User: What surface does this 69-residue minibinder cover on its target, a DUF1835 domain-containing protein from Actinomycetes?

Target: MVEAECMTGGSSYGSRPEYLPDFMNDPHDDDGRQVVKLDLAENRALAAATLSRFPAATGDVIDFESTPFEGRLWWDDEEHWTRMAADLLSSHVQRGERIAVIWGNYLMPVVTMPADVAVRRARDILDAGPHFWMHPLGGSVLIECLMDGQVTVATIPSS

Starting binder: MSVEKKVRIISQILKKQKKMFKIVKDELEVILKNMPDDEASDTIFSLIEGYIVNYLKGVKRIKEVIEAN

Predicted starting complex, target first:
Amino acid sequence: MVEAECMTGGSSYGSRPEYLPDFMNDPHDDDGRQVVKLDLAENRALAAATLSRFPAATGDVIDFESTPFEGRLWWDDEEHWTRMAADLLSSHVQRGERIAVIWGNYLMPVVTMPADVAVRRARDILDAGPHFWMHPLGGSVLIECLMDGQVTVATIPSS
Amino acid sequence: MSVEKKVRIISQILKKQKKMFKIVKDELEVILKNMPDDEASDTIFSLIEGYIVNYLKGVKRIKEVIEAN
Repeated sequence: MVEAECMTGGSSYGSRPEYLPDFMNDPHDDDGRQVVKLDLAENRALAAATLSRFPAATGDVIDFESTPFEGRLWWDDEEHWTRMAADLLSSHVQRGERIAVIWGNYLMPVVTMPADVAVRRARDILDAGPHFWMHPLGGSVLIECLMDGQVTVATIPSS
Repeated sequence: MSVEKKVRIISQILKKQKKMFKIVKDELEVILKNMPDDEASDTIFSLIEGYIVNYLKGVKRIKEVIEAN
């Protein structure tokens, strides 16, 4: 995810915002209006504070065989995912706090939104890519959501 | 698990695999336009390997869903 961005100088970052959930591009959607798309500099700063602190495995996901994590959960279907997302975010996000959502390819911009928007639109977030990460801003937690239903909660290494 | 629920879950996985292919294709185009051929080759190999690994996670999940009670 990051290698091609670095080699292209970042010019392609966020170049396909149409790959985001539809509501994030709809100017008439009240939830979409609360979504902030990060620019390149903001993306690089967030990555340095989050994903770049973990070792990578094949497929550009985190190598949790070589780094500790707090817990692991599995969802079976979208209804289960919705409940799991609400529980996870309520456990790690103070009221009114924003989260980042990272889909891990350089074509889709990283976004931030209030945690309650992420809960309401958890299915849209899930459907937008094969895997993604959520990071409560102001916290030290990263949540990795894999395509097979595995969800890993980890403390971001201070380094 | 009902047949309807299995179909819904499998359809979701297939939709994700299709979107993943579209994203990878667009990334390949950017790499080919912007990198020397020798660097592009290694980068594209890594990208395709990642795509295959993630695609197979979807296939394994589909098998598990079919076999679920």

Expert: Its two helices cover the target's acidic patch around Asp76, Asp77 and Asp148, and a more hydrophobic area around Tyr19, Pro130 and Met147. All structures and changes in binding here come from computation, not measurement.

User: The first candidate swaps the binder's Lys5 to Glu and Asp26 to Asn. Lys5 salt-bridges the target's Asp77, while Asp26 pairs with the target's Arg16 and hydrogen-bonds to its Tyr19. What happens?

Expert: It ranks far worse, with no reliable pose. Glu5 may be repelled by the acidic patch, and Asn26 cannot form a salt bridge. The start remains the running best.

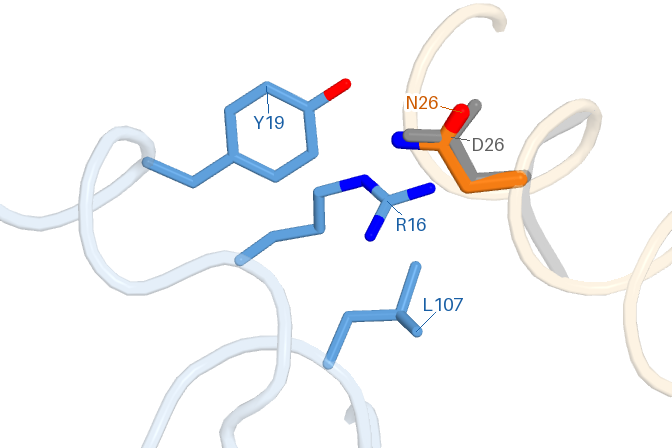
Asp26 to Asn, overlaid on the earlier pose, with the old side chain gray, the new orange, and target Arg16, Tyr19 and Leu107 blue. Only one of the repeated predictions is pictured each time, with dashes for its possible hydrogen bonds; only those that persist from model to model count as bonds in the text.

User: What about Arg8 to Lys and Ile9 to Arg? Arg8 grazes the target's Asp77, and Ile9 rests against it.

Expert: Predicted binding is about unchanged, so neither is kept. Lys8 pairs with target Glu78, and Arg9 reaches Trp75 and the Asp76 backbone. Repulsion between Lys8 and target Arg123 may offset these contacts.

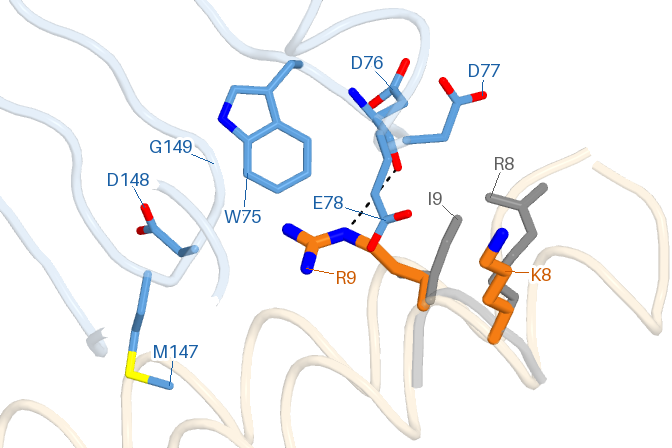
Ile9 to Arg and Arg8 to Lys, with target Trp75 through Glu78.

User: And Gln12 to Asn with Ile23 to Gln? Gln12 touches target Glu78, and Ile23 lies against Tyr19 and Asn105.

Expert: The modelled interaction gets weaker. Asn12 still touches Glu78, but Gln23 trades its packing for a hydrogen bond to the target's Ala128 backbone, which binder Lys19 stops bonding. Position 23 probably prefers a nonpolar side chain.

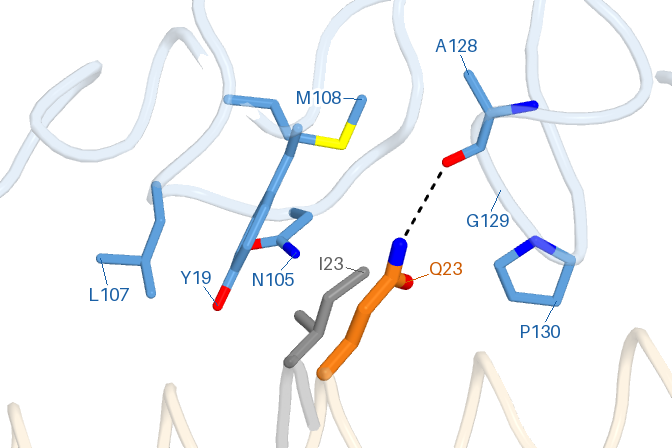
Ile23 to Gln, with target Tyr19, Asn105 and Ala128.

User: Suppose the swaps are Ile23 to Leu, at that same spot, and Phe21 to Val, which has no lasting target contact?

Expert: This candidate ranks better and becomes the running best. Leu23 sits against target Tyr19 and Pro130, while Val21 stays off the interface. Leucine plausibly fits between those rings better, though neither swap is tested alone.

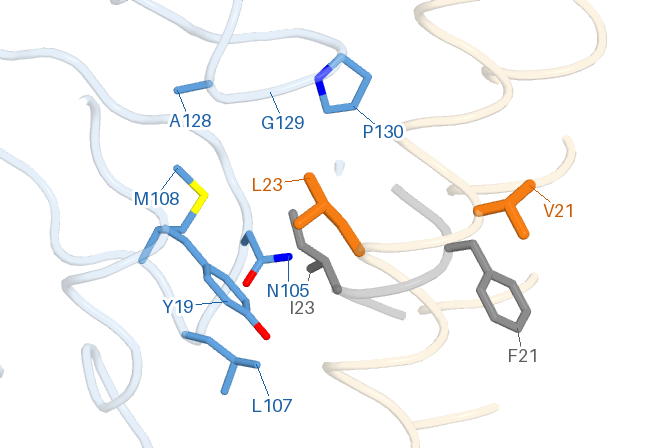
Ile23 to Leu and Phe21 to Val, with target Tyr19 and Pro130.

User: Next come Lys22 to Trp and Asp26 to Val. Lys22 brushes the target's Tyr19, and Asp26 hydrogen-bonds to it.

Expert: That is a large predicted loss. Both new side chains contact Tyr19, but the hydrogen bond disappears and binder Leu23 loses that ring. Extra hydrophobic bulk seems a poor substitute for the aspartate's polar contact.

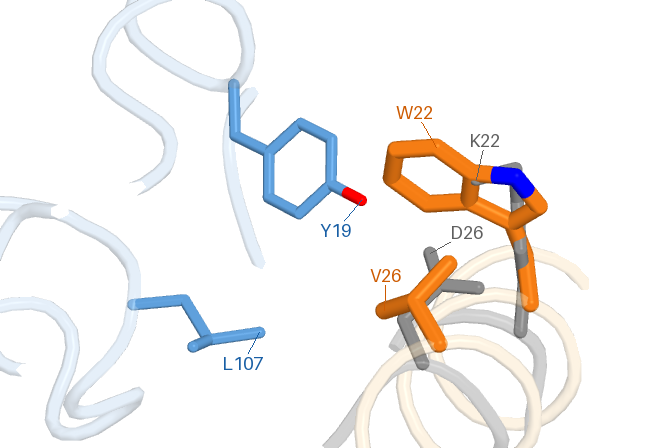
Asp26 to Val and Lys22 to Trp, with target Tyr19 and Leu107.

User: How about Ile9 to Gln and Lys22 to Glu? Ile9 now touches target Asp76, and Lys22 skims Tyr19.

Expert: It ranks worse. Gln9 keeps its partner, Glu22 makes no steady contact, and binder Glu27 loses its bond to the target's Tyr106 backbone. The local contacts offer no clear explanation.

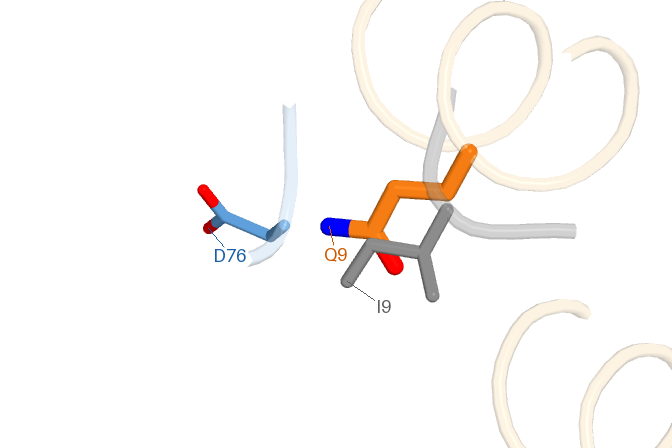
Ile9 to Gln, with target Asp76.

User: And Lys5 to Ala with Arg61 to Ala? Lys5 now salt-bridges target Asp76, and Arg61 lies against Trp74 and Asp148.

Expert: By the model, this candidate is far less likely to bind, and its placement is uncertain. Removing positive side chains that face acidic residues is a likely cause.

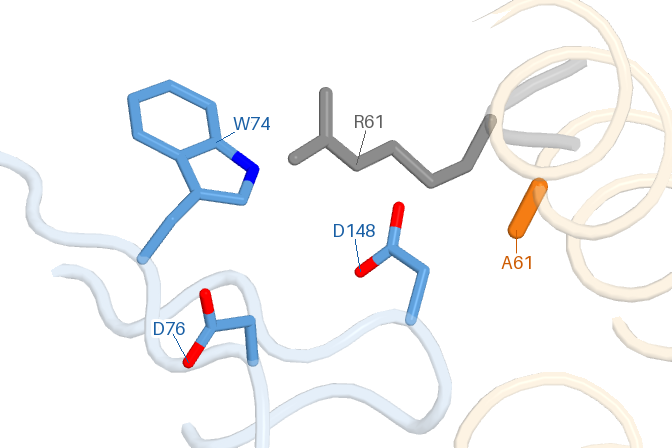
Arg61 to Ala, with target Trp74, Asp76 and Asp148.

User: What of Leu23 to Thr and Lys57 to Gln? Leu23 contacts target Tyr19 and Pro130, and Lys57 contacts Leu146.

Expert: The pair is predicted to weaken binding greatly. Thr23 touches target Asn105 instead of the rings, and Gln57 only grazes Asp148. Threonine is probably too short and polar to replace leucine, although Gln57 may contribute.

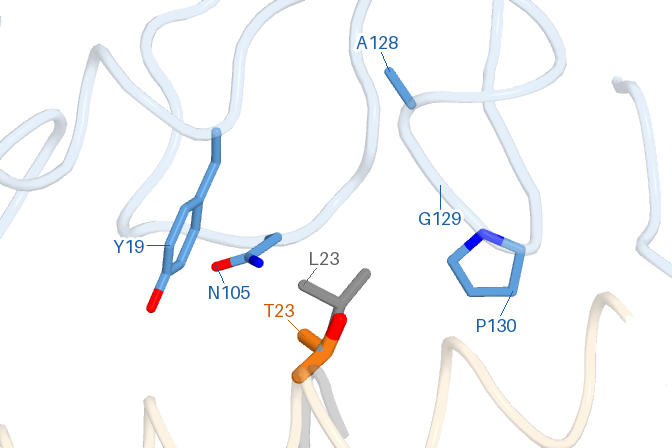
Leu23 to Thr, with target Tyr19, Asn105 and Pro130.

User: Consider Met20 to Lys and Asn54 to Arg. Met20 rests on target Pro130 and Met147, while Asn54 just reaches Val61, His131, Leu146 and Met147.

Expert: The candidate ranks worse. Lys20 leaves Met147 and hydrogen-bonds to His131, while Arg54 meets Val61 and His131 and salt-bridges target Asp60. Burying charges on this largely nonpolar surface may cost more than the new bonds return.

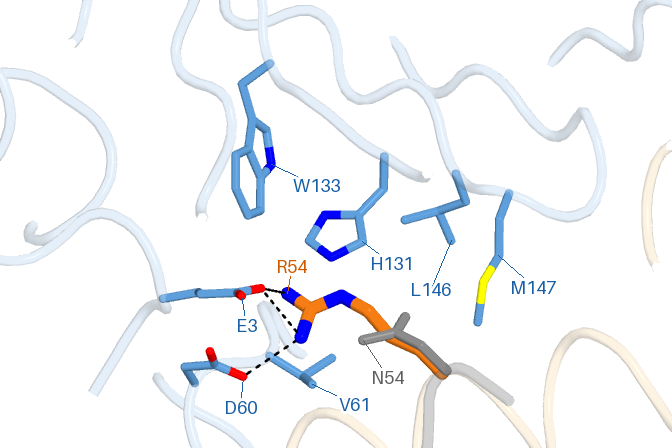
Asn54 to Arg, with target Asp60, Val61 and His131.

User: What follows from Gln17 to Met and Arg61 to Pro? Gln17 touches target Met147, and Arg61 touches Trp74 and Asp148.

Expert: The modelled interaction gets much weaker. The binder shifts, Met17 hardly reaches Met147, and Pro61 has no stable partner. Proline likely disturbs the second helix besides removing a charge.

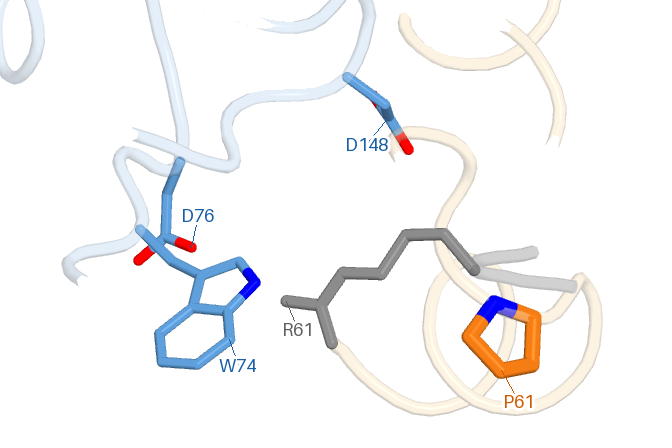
Arg61 to Pro, with target Trp74, Asp76 and Asp148.

User: And Lys19 to Gly with Glu49 to Asp? The old residues contact target Gly129 and Thr58, respectively.

Expert: It ranks far worse and has no dependable pose. Glycine and aspartate both favor helices less than the residues they replace, so the fold itself may suffer.

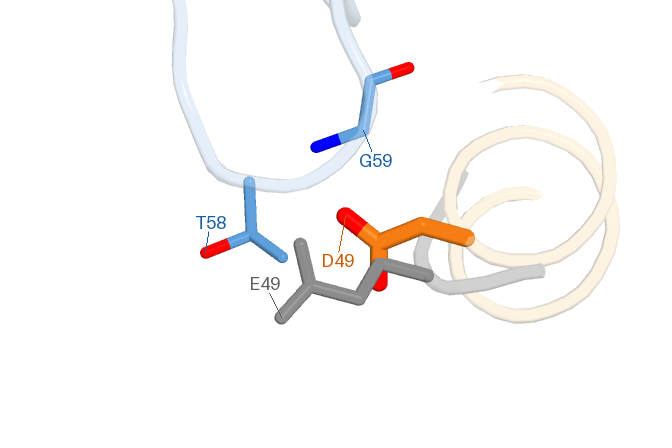
Glu49 to Asp, with target Thr58 and Gly59.

User: How do Lys5 to Tyr and Lys19 to Val fare? Lys5 pairs with target Asp76, and Lys19 leans on Gly129.

Expert: They bring a predicted loss. Val19 still meets Gly129, but Tyr5 merely brushes target Asp77. The missing salt bridge is a plausible reason.

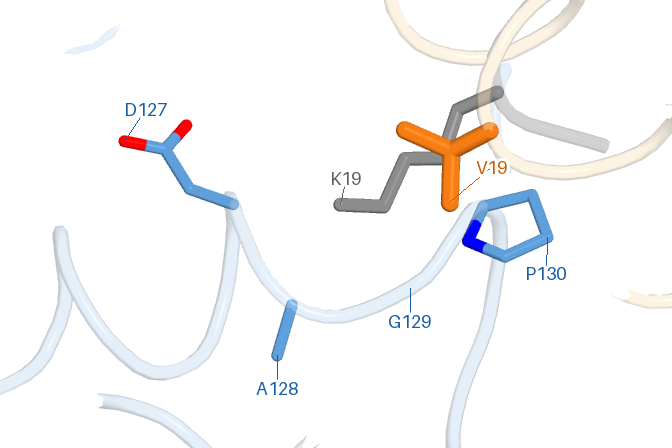
Lys19 to Val, with target Asp127 through Pro130.

User: What about Met20 to Phe and Tyr51 to Ala? Met20 sits against target Pro130 and Met147, and Tyr51 has no consistent contact.

Expert: Binding becomes less likely, by the model. Phe20 keeps Pro130 but exchanges Met147 for target His131, and Ala51 stays unengaged. Flexible methionine may fit here better than a rigid ring.

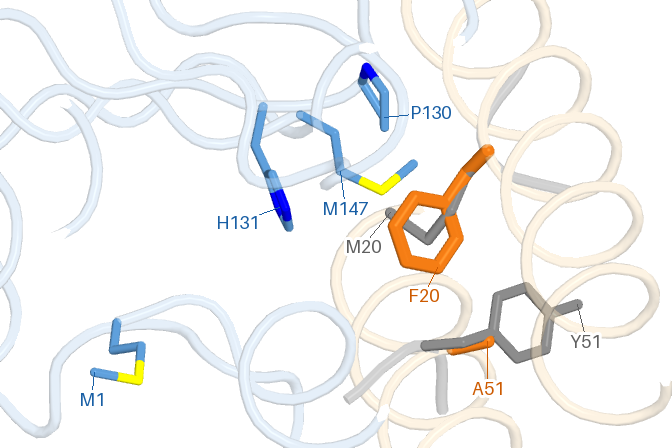
Met20 to Phe and Tyr51 to Ala, with target Pro130, His131 and Met147.

User: And Asn54 to Leu with Gly58 to Ala? Asn54 skims target Val61, His131, Leu146 and Met147, and Gly58 skims Asp148.

Expert: Together they are predicted to strengthen binding, and both join the running best. Leu54 nestles against Val61, His131 and Leu146, and Ala58 against Met147 and Asp148. Binder Lys57 also gains bonds to target Asp148 and Gln150. Fuller nonpolar packing and a steadier helix could explain this, but the swaps' shares cannot be separated.

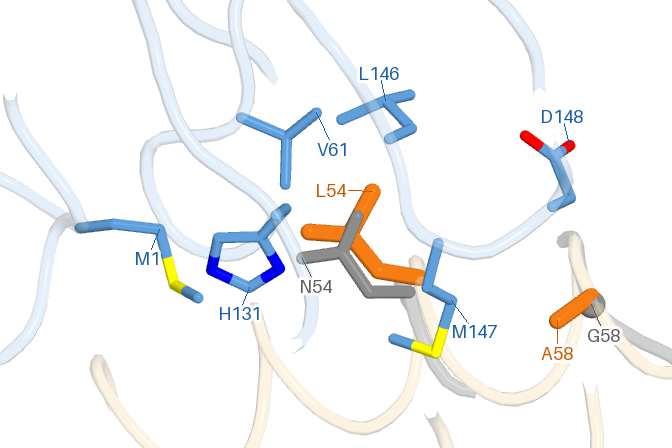
Asn54 to Leu and Gly58 to Ala, with target Val61, His131 and Leu146 through Asp148.

User: Now take Gln12 to Met and Tyr51 to Glu. In the running best, Gln12 touches target Trp75, and Tyr51 touches Met1 and His131.

Expert: It ranks about the same and is not adopted. Met12 spreads across target Trp75, Asp77 and Glu78, while Glu51 keeps only Met1. The changes may cancel, or both positions may be tolerant.

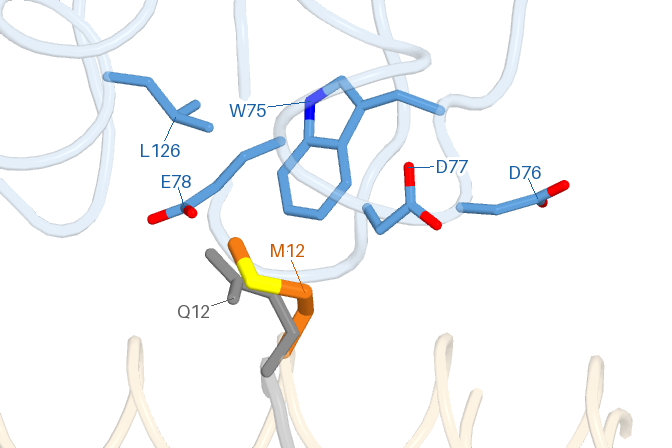
Gln12 to Met, with target Trp75, Asp77 and Glu78.

User: What about Ile31 to Val and Arg61 to Glu? Ile31 grazes target Thr8, and Arg61 still meets Trp74 and Asp148.

Expert: A large predicted loss follows, with no trustworthy pose. Ile31 has little contact to lose, so reversing the charge beside target Asp148 is the likelier cause.

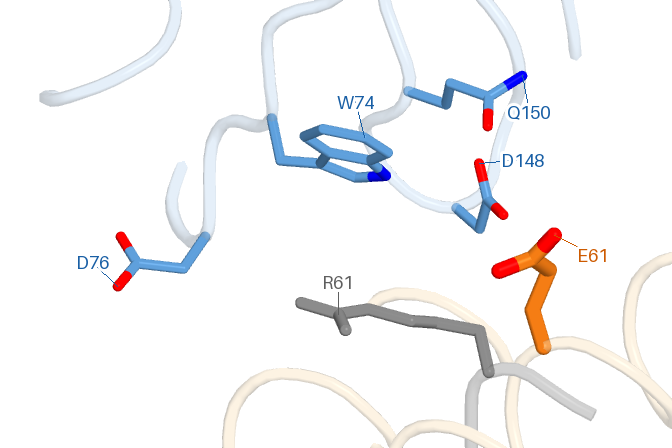
Arg61 to Glu, with target Trp74, Asp76 and Asp148.

User: And Leu47 to Arg with Lys57 to Val? Leu47 brushes target Met1, while Lys57 engages Leu146, Asp148 and Gln150.

Expert: The modelled interaction holds roughly level, so the running best stays. Arg47 hydrogen-bonds to the target's Gly104 backbone, and Val57 scarcely reaches Asp148. Either Lys57's bonds matter little or the new bond compensates.

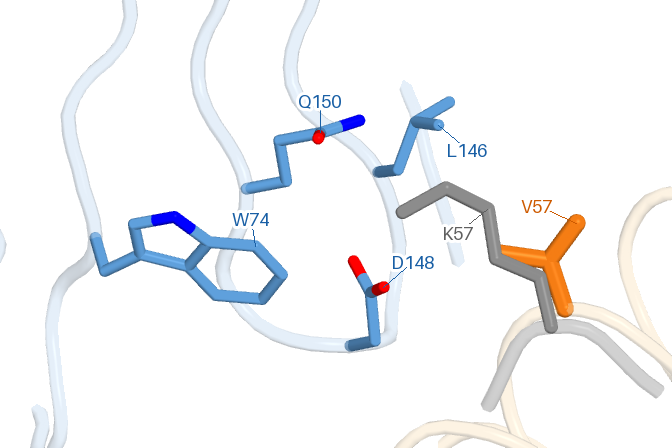
Lys57 to Val, with target Leu146, Asp148 and Gln150.

User: How about Lys16 to Thr and Ala58 to Tyr? Lys16 hydrogen-bonds to the target's backbone at Leu126 and Gly129 and lies along Pro130 and Met147. Ala58 touches Met147 and Asp148.

Expert: This ranks far worse, and the binder cannot be placed with confidence. Threonine probably cannot reach those backbone groups, and tyrosine may overcrowd alanine's space.

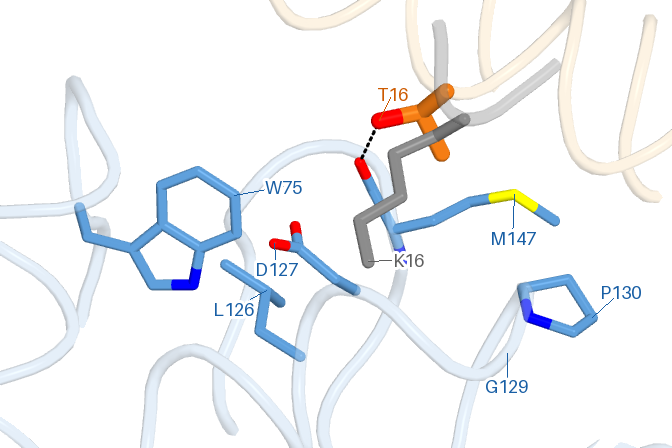
Lys16 to Thr, with target Leu126, Gly129, Pro130 and Met147.

User: Which design ranks best overall?

Expert: The one carrying Phe21 to Val, Ile23 to Leu, Asn54 to Leu and Gly58 to Ala. It ranks better than the start, and its interface is confidently predicted.

Final binder: MSVEKKVRIISQILKKQKKMVKLVKDELEVILKNMPDDEASDTIFSLIEGYIVLYLKAVKRIKEVIEAN

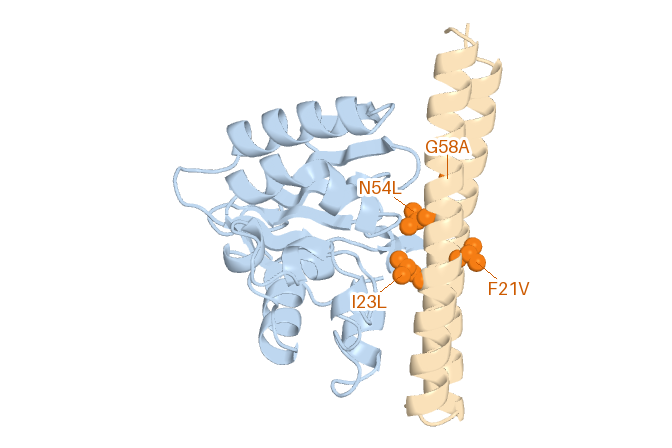
The final complex, with the target pale blue, the binder pale orange and the changed side chains as orange spheres.

User: What does this target want from a binder?

Expert: The predictions favor a nonpolar center: binder Met20 on target Pro130 and Met147, Leu23 on Tyr19, Leu54 on Val61, His131 and Leu146, and a small Ala58 beside Met147. Around it, they favor positive Lys5 and Arg61 facing the target's acidic patch, a long Lys16 reaching its backbone, and Asp26 hydrogen-bonding to its Tyr19. Binder positions 8, 12, 47 and 51 appear more forgiving.

Because the swaps come in pairs, each preference is an inference. On that basis, the predictions favor avoiding polar residues at binder position 23, charges at 20 and 54, bulky rings at 20 and 58, glycine or proline within the helices, and the loss of Lys5, Lys16, Asp26 or Arg61.